Side-chain swaps in a nanobody designed against RlpA

The target is the probable endolytic peptidoglycan transglycosylase RlpA from Bacteroidota: MKKFLYLFVTIIVFTSCGKYVTKTGKASYYSDNLRGNKTANGERYQPSEYTAAHKKLPFNTTVKVTNLNNNKTVTVRINDRGPYVSGRIIDLSKAAAKELGMLNSGVVNVKIKYKRKNQ

The starting nanobody, numbered sequentially along its chain, is: QVQLVESGGGVVQAGGSLRLSCAASGSGFTILAMAWYRQAPGNVRRLVAAIPASDGTTNYEDSVRGRFTISRDNAENTVSLQMNSLKPEDTAIYYCNVDALDLGDGGVFKSWGQGTQVTVSS

Here is the predicted structure of the unmutated complex.
Amino acid sequence: MKKFLYLFVTIIVFTSCGKYVTKTGKASYYSDNLRGNKTANGERYQPSEYTAAHKKLPFNTTVKVTNLNNNKTVTVRINDRGPYVSGRIIDLSKAAAKELGMLNSGVVNVKIKYKRKNQ
Amino acid sequence: QVQLVESGGGVVQAGGSLRLSCAASGSGFTILAMAWYRQAPGNVRRLVAAIPASDGTTNYEDSVRGRFTISRDNAENTVSLQMNSLKPEDTAIYYCNVDALDLGDGGVFKSWGQGTQVTVSS
Repeated sequence: MKKFLYLFVTIIVFTSCGKYVTKTGKASYYSDNLRGNKTANGERYQPSEYTAAHKKLPFNTTVKVTNLNNNKTVTVRINDRGPYVSGRIIDLSKAAAKELGMLNSGVVNVKIKYKRKNQ
Repeated sequence: QVQLVESGGGVVQAGGSLRLSCAASGSGFTILAMAWYRQAPGNVRRLVAAIPASDGTTNYEDSVRGRFTISRDNAENTVSLQMNSLKPEDTAIYYCNVDALDLGDGGVFKSWGQGTQVTVSS
């Protein structure tokens, strides 16, 4: 007459916490004239998608963008390269720029935040 | 629409010099930056040098720093690339590029020239 002792083995899931990187600079958004043009990763630009261009980030990296003038945010996926001009750090799809409230301004100061890939 | 006309390419001996020029024309846009890219056979198009329209921070690919000089004539909407001490590895098609504000929709676009061949023989 012995009760089975259930040994709860607590599995410690070791989650890798990636480091976040924050950068500031200027953002713009794509002209409608670029609709359907191939991006650097081979996709076609669709203004309604939440995508962006960045100089170096791996394709499909998720980036949080904050408009520093109004504190609105949007999350975008990198599918293109550029901009290669001083001060501009990201070019946004039109849908992303609309959500940031930046269509009337054209170019705004932003903060971008992304997870650095662990090596 | 913006139109880009490149000139100045050609064949030169190693150690020689060339000057590329690109003129932008058209209406409905404001130029934000001009640049030169190059594409060697079997490679992707890569930035060589860029110059912004308003403030003066130029950017250079590391392999051309100190040998190439980008400059812009604001009055003529032209960009030039002075290429000195040329090497065989500088052989490529060189493309003029503009980064421009579309005055119609407030977005940005890039436009490319047709390219000019630079060949450096040893």

All structures and binding effects here are computed predictions that only experiments could confirm.

The first mutant makes two swaps in the binder's CDR3, D99→N and V108→I, and predicted affinity falls. In the starting design, D99 forms a salt bridge with target R88 and rests against V85, while binder V108 lies on target S28 and makes backbone hydrogen bonds with Y29 and S31. The mutant cannot be placed reliably on the target. Either the lost charge or the added bulk could be responsible, and the starting design remains the running best.

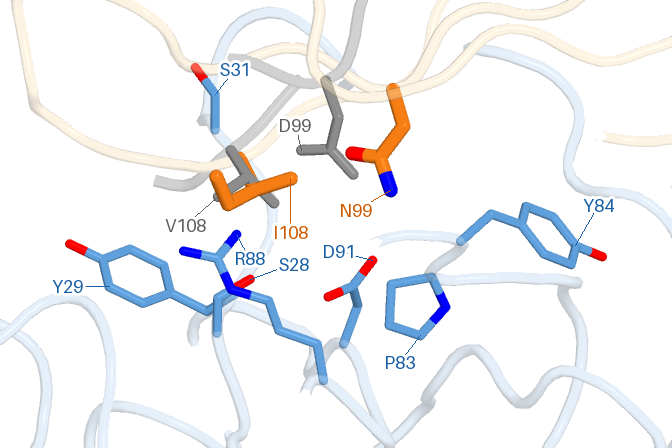
D99→N and V108→I near target S28, Y29, S31 and R88, with old side chains in gray, new ones in orange and target residues in blue. Only one of the repeated predictions is pictured each time, with dashes for its possible hydrogen bonds; some don't hold up in repeat predictions, and the text doesn't count them.

Changing binder position 108 alone, V108→F, also lowers predicted affinity. No dependable binding geometry emerges. Valine suits an extended backbone, and a large ring may not fit where the two main chains pair so closely.

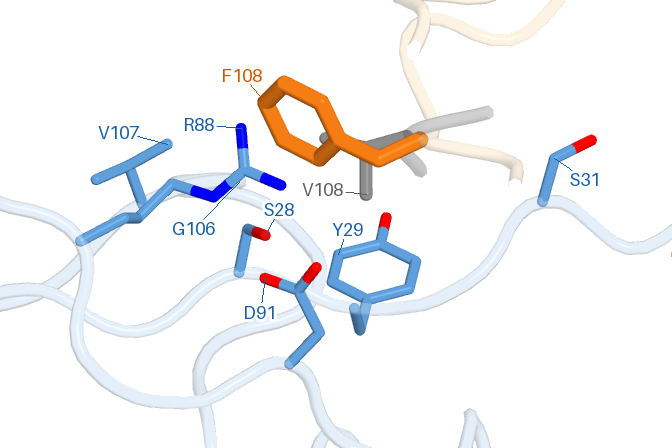
V108→F beside target S28, Y29 and S31.

With L32→S in CDR1 and N59→S in CDR2, predicted affinity is about unchanged. Binder L32 only grazes target R88, whereas the serine settles against target V85. Neither residue at binder position 59 holds a steady contact. Little seems to be lost or gained, and the pair is not kept.

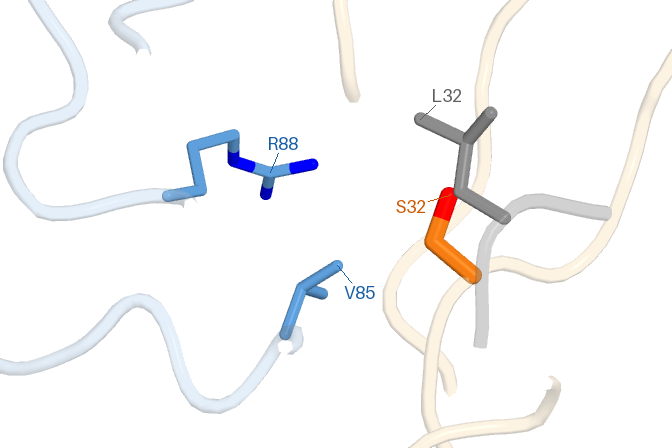
L32→S beside target V85 and R88.

Next comes A33→Y in CDR1, and predicted affinity falls. The alanine's methyl group sits against target V85, while the tyrosine mutant has no trustworthy placement. The space there is probably too tight for an aromatic ring.

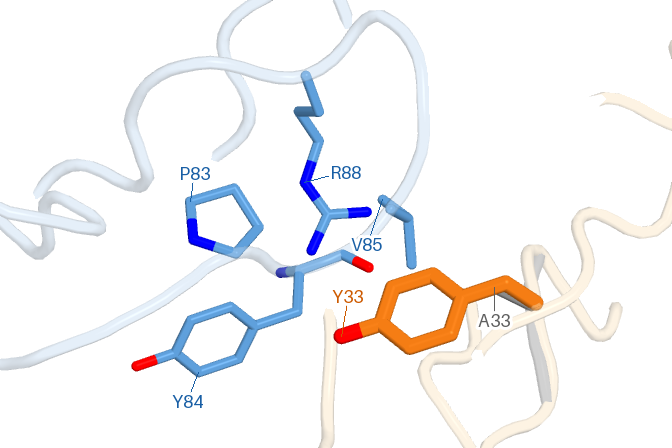
A33→Y, laid onto the earlier design's pose, near target P83, Y84, V85 and R88.

The CDR2 swap P52→D raises predicted affinity. Proline has no lasting contact with the target, but aspartate hydrogen-bonds to both the backbone and the side chain of target S86, and binder D55 gains a bond to the same serine. A carboxylate can accept hydrogen bonds from an amide and a hydroxyl at once, which plausibly turns an idle position into an anchor. This mutant becomes the running best.

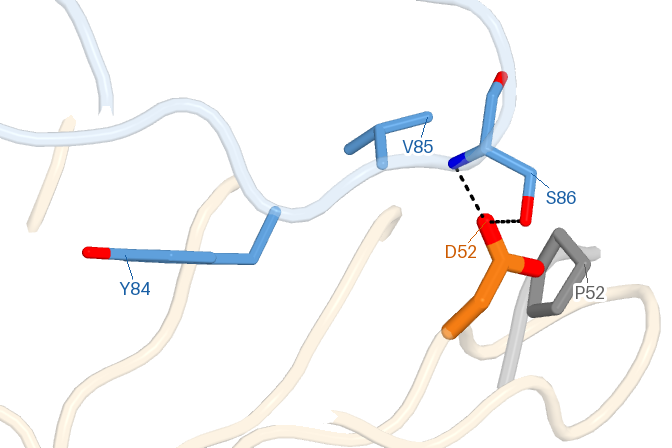
P52→D beside target Y84, V85 and S86.

D105→Y in CDR3 leaves predicted affinity about level. The aspartate hydrogen-bonds with target Y29, S31 and the backbone of D32, but also lies near the negative charge of D32. Tyrosine instead leans on target D32 and N33, and binder D102 loses its bond to N33. New packing and relief from repulsion may offset the lost bonds. The running best keeps D105.

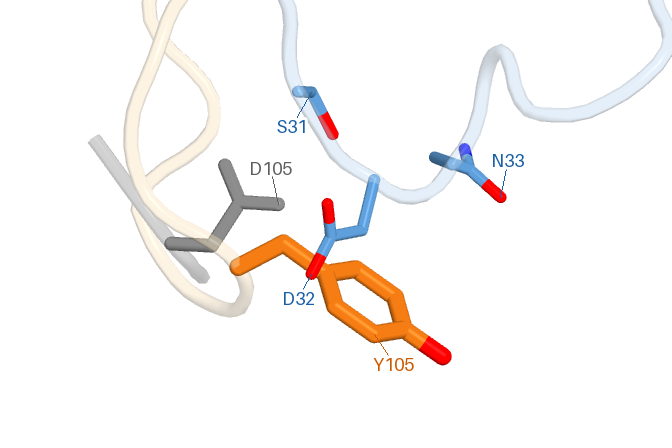
D105→Y beside target S31, D32 and N33.

Two residues along the same loop, G107→L makes no clear difference to predicted affinity. Glycine only brushes target Y29, Y30 and S31, while leucine packs against Y29 and S31. Binder A33 and Y37 gain contacts with target Y84, but binder D102 and D105 lose hydrogen bonds to target S31 and Y29, respectively. It looks like an even trade, and the swap is set aside.

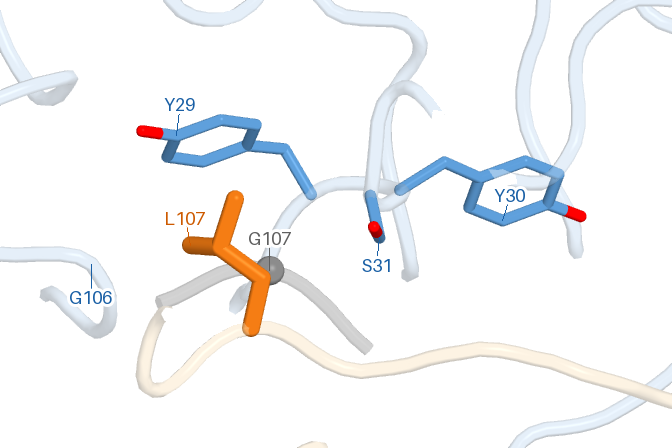
G107→L near target Y29, Y30, S31 and G106.

When CDR1 takes the swap L32→I, predicted affinity falls. In the running best, the leucine rests on target V85, but with isoleucine the complex cannot be modelled with confidence. Branching next to the backbone may disturb the loop, though the contacts do not establish a cause.

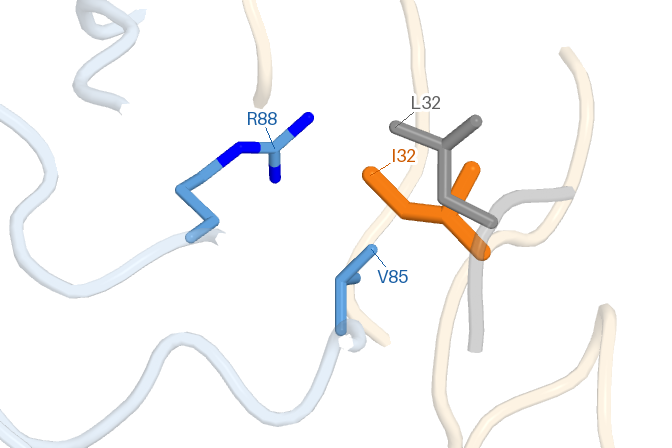
L32→I beside target V85 and R88.

Back in CDR3, D105→T holds predicted affinity roughly steady. Threonine gives up the aspartate's hydrogen bonds and hardly reaches target Y29 and S31. Elsewhere, binder Y37, V44 and K110 gain packing against target R81, N41 and Y30, respectively. Together with the tyrosine result, this suggests that the bonds made by D105 are replaceable. The running best is unchanged.

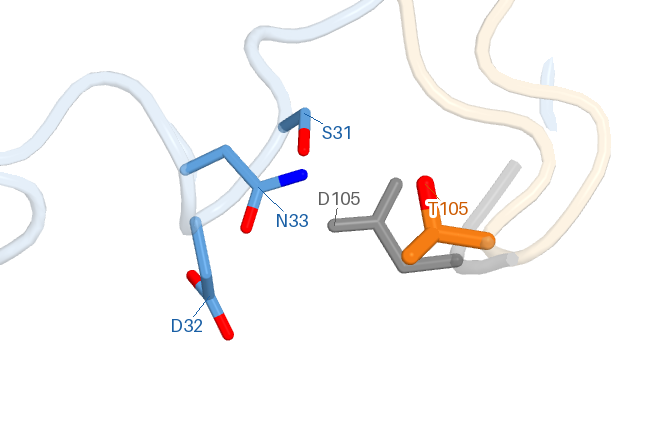
D105→T near target S31, D32 and N33.

The next mutant carries G107→D in CDR3, and predicted affinity falls sharply. Where glycine lies lightly along target Y29 to S31, aspartate leaves no reliable bound arrangement. Size alone is an unlikely cause, since leucine is tolerated. More plausibly, a negative charge is costly against this stretch, particularly in a binder loop that already holds several aspartates.

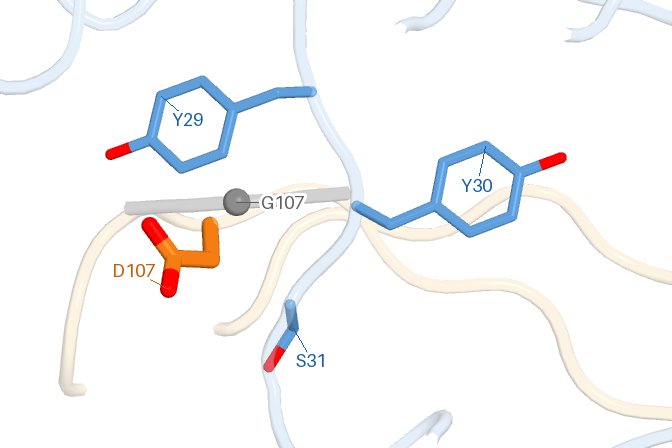
G107→D beside target Y29, Y30 and S31.

In CDR2, T57→Y brings a fall in predicted affinity. The threonine hydrogen-bonds to target S86 in the running best, whereas tyrosine finds no stable partner. Both have a hydroxyl, but tyrosine carries it much farther from the backbone, probably too far to serve the same bond.

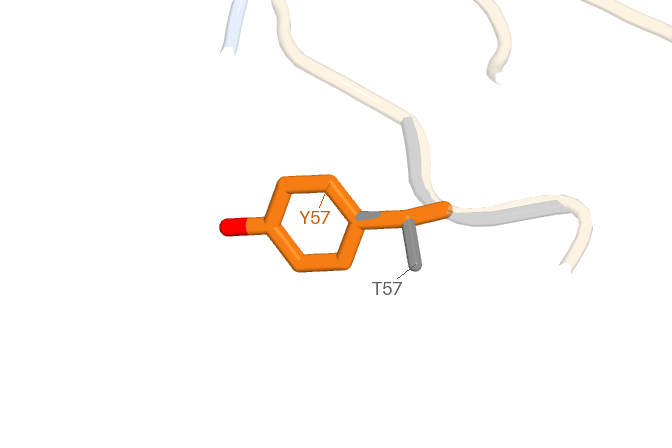
T57→Y, with the old binder laid onto the new pose and no target residue close enough to draw.

With L32→E in CDR1, predicted affinity rises. Glutamate keeps the packing against target V85 and adds a salt bridge to R88. Binder D99 gives up its own bridge to that arginine and bonds to the backbone of target Y84 instead. Glutamate seems to suit the site because its methylene groups can lie on the valine while its charged tip reaches the arginine, a combination that leucine, isoleucine and serine cannot offer. E32 joins D52 in the running best.

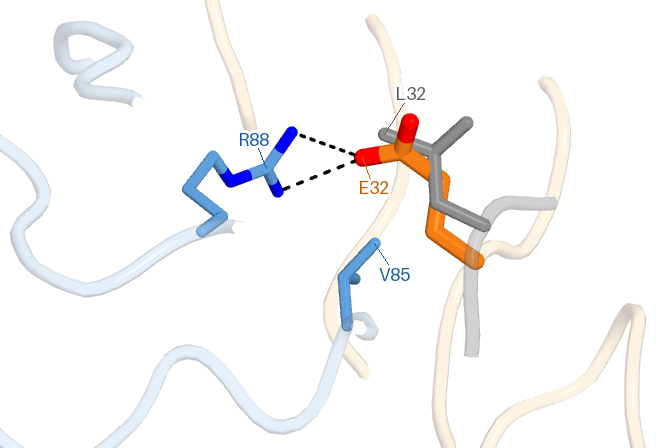
L32→E beside target V85 and R88.

Pairing the reversal E32→L in CDR1 with D52→N in CDR2 lowers predicted affinity. Leucine still touches target V85, but the salt bridge to R88 passes back to binder D99. Asparagine merely rests against target S86, without the aspartate's hydrogen bonds. Both swaps remove a charge and a polar contact, so their shares of the loss cannot be separated.

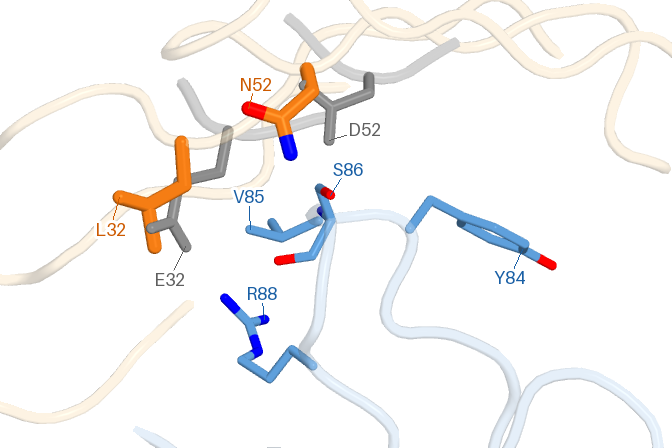
E32→L and D52→N near target Y84, V85, S86 and R88.

D99→Y goes into CDR3, and predicted affinity rises. The aspartate bonds to the backbone of target Y84 but sits close to the like-charged D91. Tyrosine hydrogen-bonds with target S28, R88 and D91 and packs against P83, V85 and D91. Contacts shift nearby: binder E32 loses its packing on target V85, while binder T57 gains a bond to target S86 and binder N59 meets target Y84. The likely benefit is that a neutral ring fills the site and turns a repelling neighbour into a hydrogen-bond partner. Y99 is carried forward.

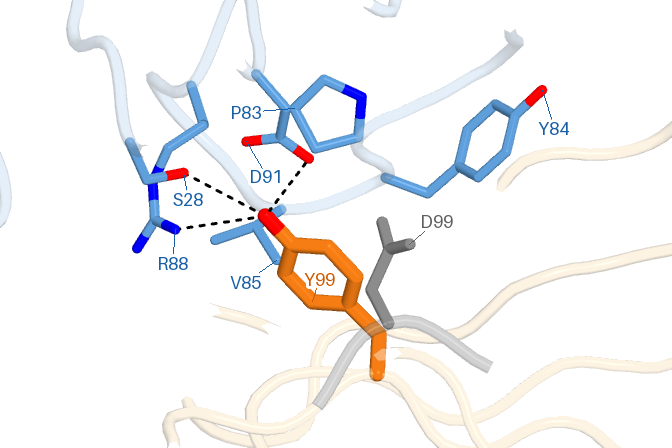
D99→Y among target S28, P83, Y84, V85, R88 and D91.

On this new running best, the CDR1 swap A33→E makes predicted affinity fall. Alanine now only skims target Y84 and V85. Glutamate presses against Y84, and binder N59 loses its contact with that ring. Given the earlier result with tyrosine, binder position 33 appears to need a small side chain even when it touches little.

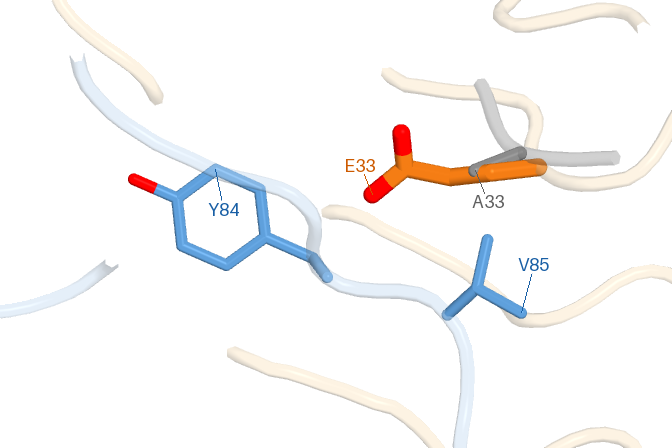
A33→E beside target Y84 and V85.

Two CDR3 swaps come together in D105→E and G107→S, and predicted affinity rises. E105 keeps only the backbone hydrogen bond to target Y29, while S107 packs against target Y29 and S31, which glycine scarcely reaches. Binder V108 regains contact with target S28, and binder K110 both packs against and bonds to target Y30, although some contacts disappear, including that of binder F109 with target L34. The loop may seat better overall, but neither swap can be credited alone. Both enter the running best.

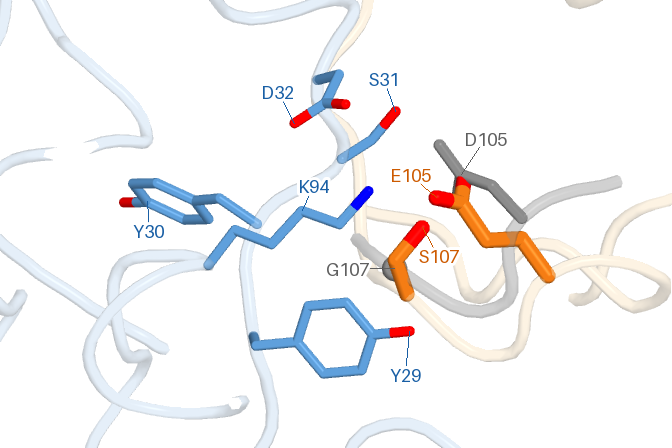
D105→E and G107→S near target Y29, Y30, S31, D32 and K94.

After D52→V in CDR2, predicted affinity falls. Valine packs against target V85 but cannot make the aspartate's hydrogen bond to the S86 backbone, and binder T57 also loses its bond to that serine. A hydrophobic contact apparently does not repay the loss of this polar network, so D52 stays.

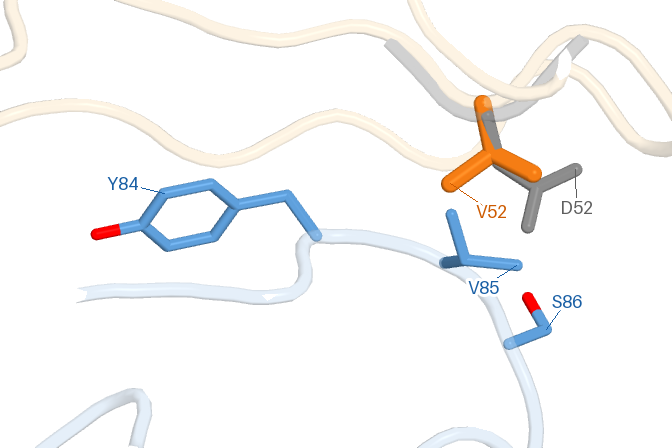
D52→V beside target Y84, V85 and S86.

The best design overall carries L32→E, P52→D, D99→Y, D105→E and G107→S, and its predicted affinity is far above that of the start, with a confidently modelled interface. Its sequence is: QVQLVESGGGVVQAGGSLRLSCAASGSGFTIEAMAWYRQAPGNVRRLVAAIDASDGTTNYEDSVRGRFTISRDNAENTVSLQMNSLKPEDTAIYYCNVYALDLGEGSVFKSWGQGTQVTVSS

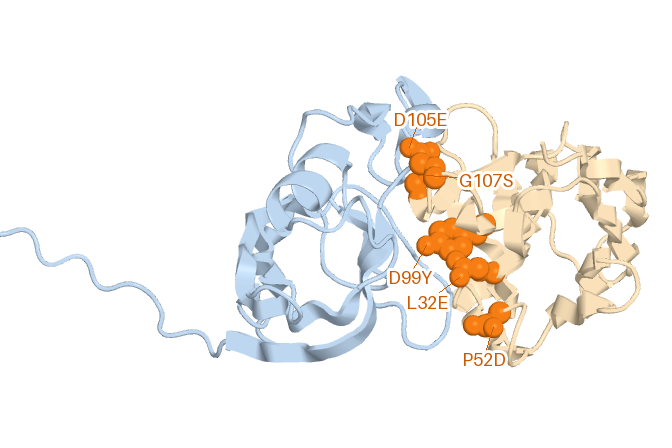
The final complex, with the target in pale blue, the binder in pale orange and the side chains that differ from the start as orange spheres.

The predictions favor a binder that holds two stretches of this target. Along target P83 to D91, they favor a glutamate at binder position 32 to pair with R88, and a tyrosine at binder position 99 to pack against P83 and V85 while bonding to S28, R88 and D91. Target S86 is best met by short polar side chains, namely binder D52, D55 and T57, while binder L47, A50 and N59 cover target Y84.

Along target S28 to S31, the predictions favor backbone pairing through a valine at binder position 108, supported by the combination of E105 and S107, with binder K110 engaging target Y30 and D80. Binder position 105 tolerates varied chemistry. The changes to avoid in the binder are large side chains at 33, aromatic rings at 57 or 108, isoleucine at 32, a hydrophobic replacement for D52 and, above all, aspartate at 107.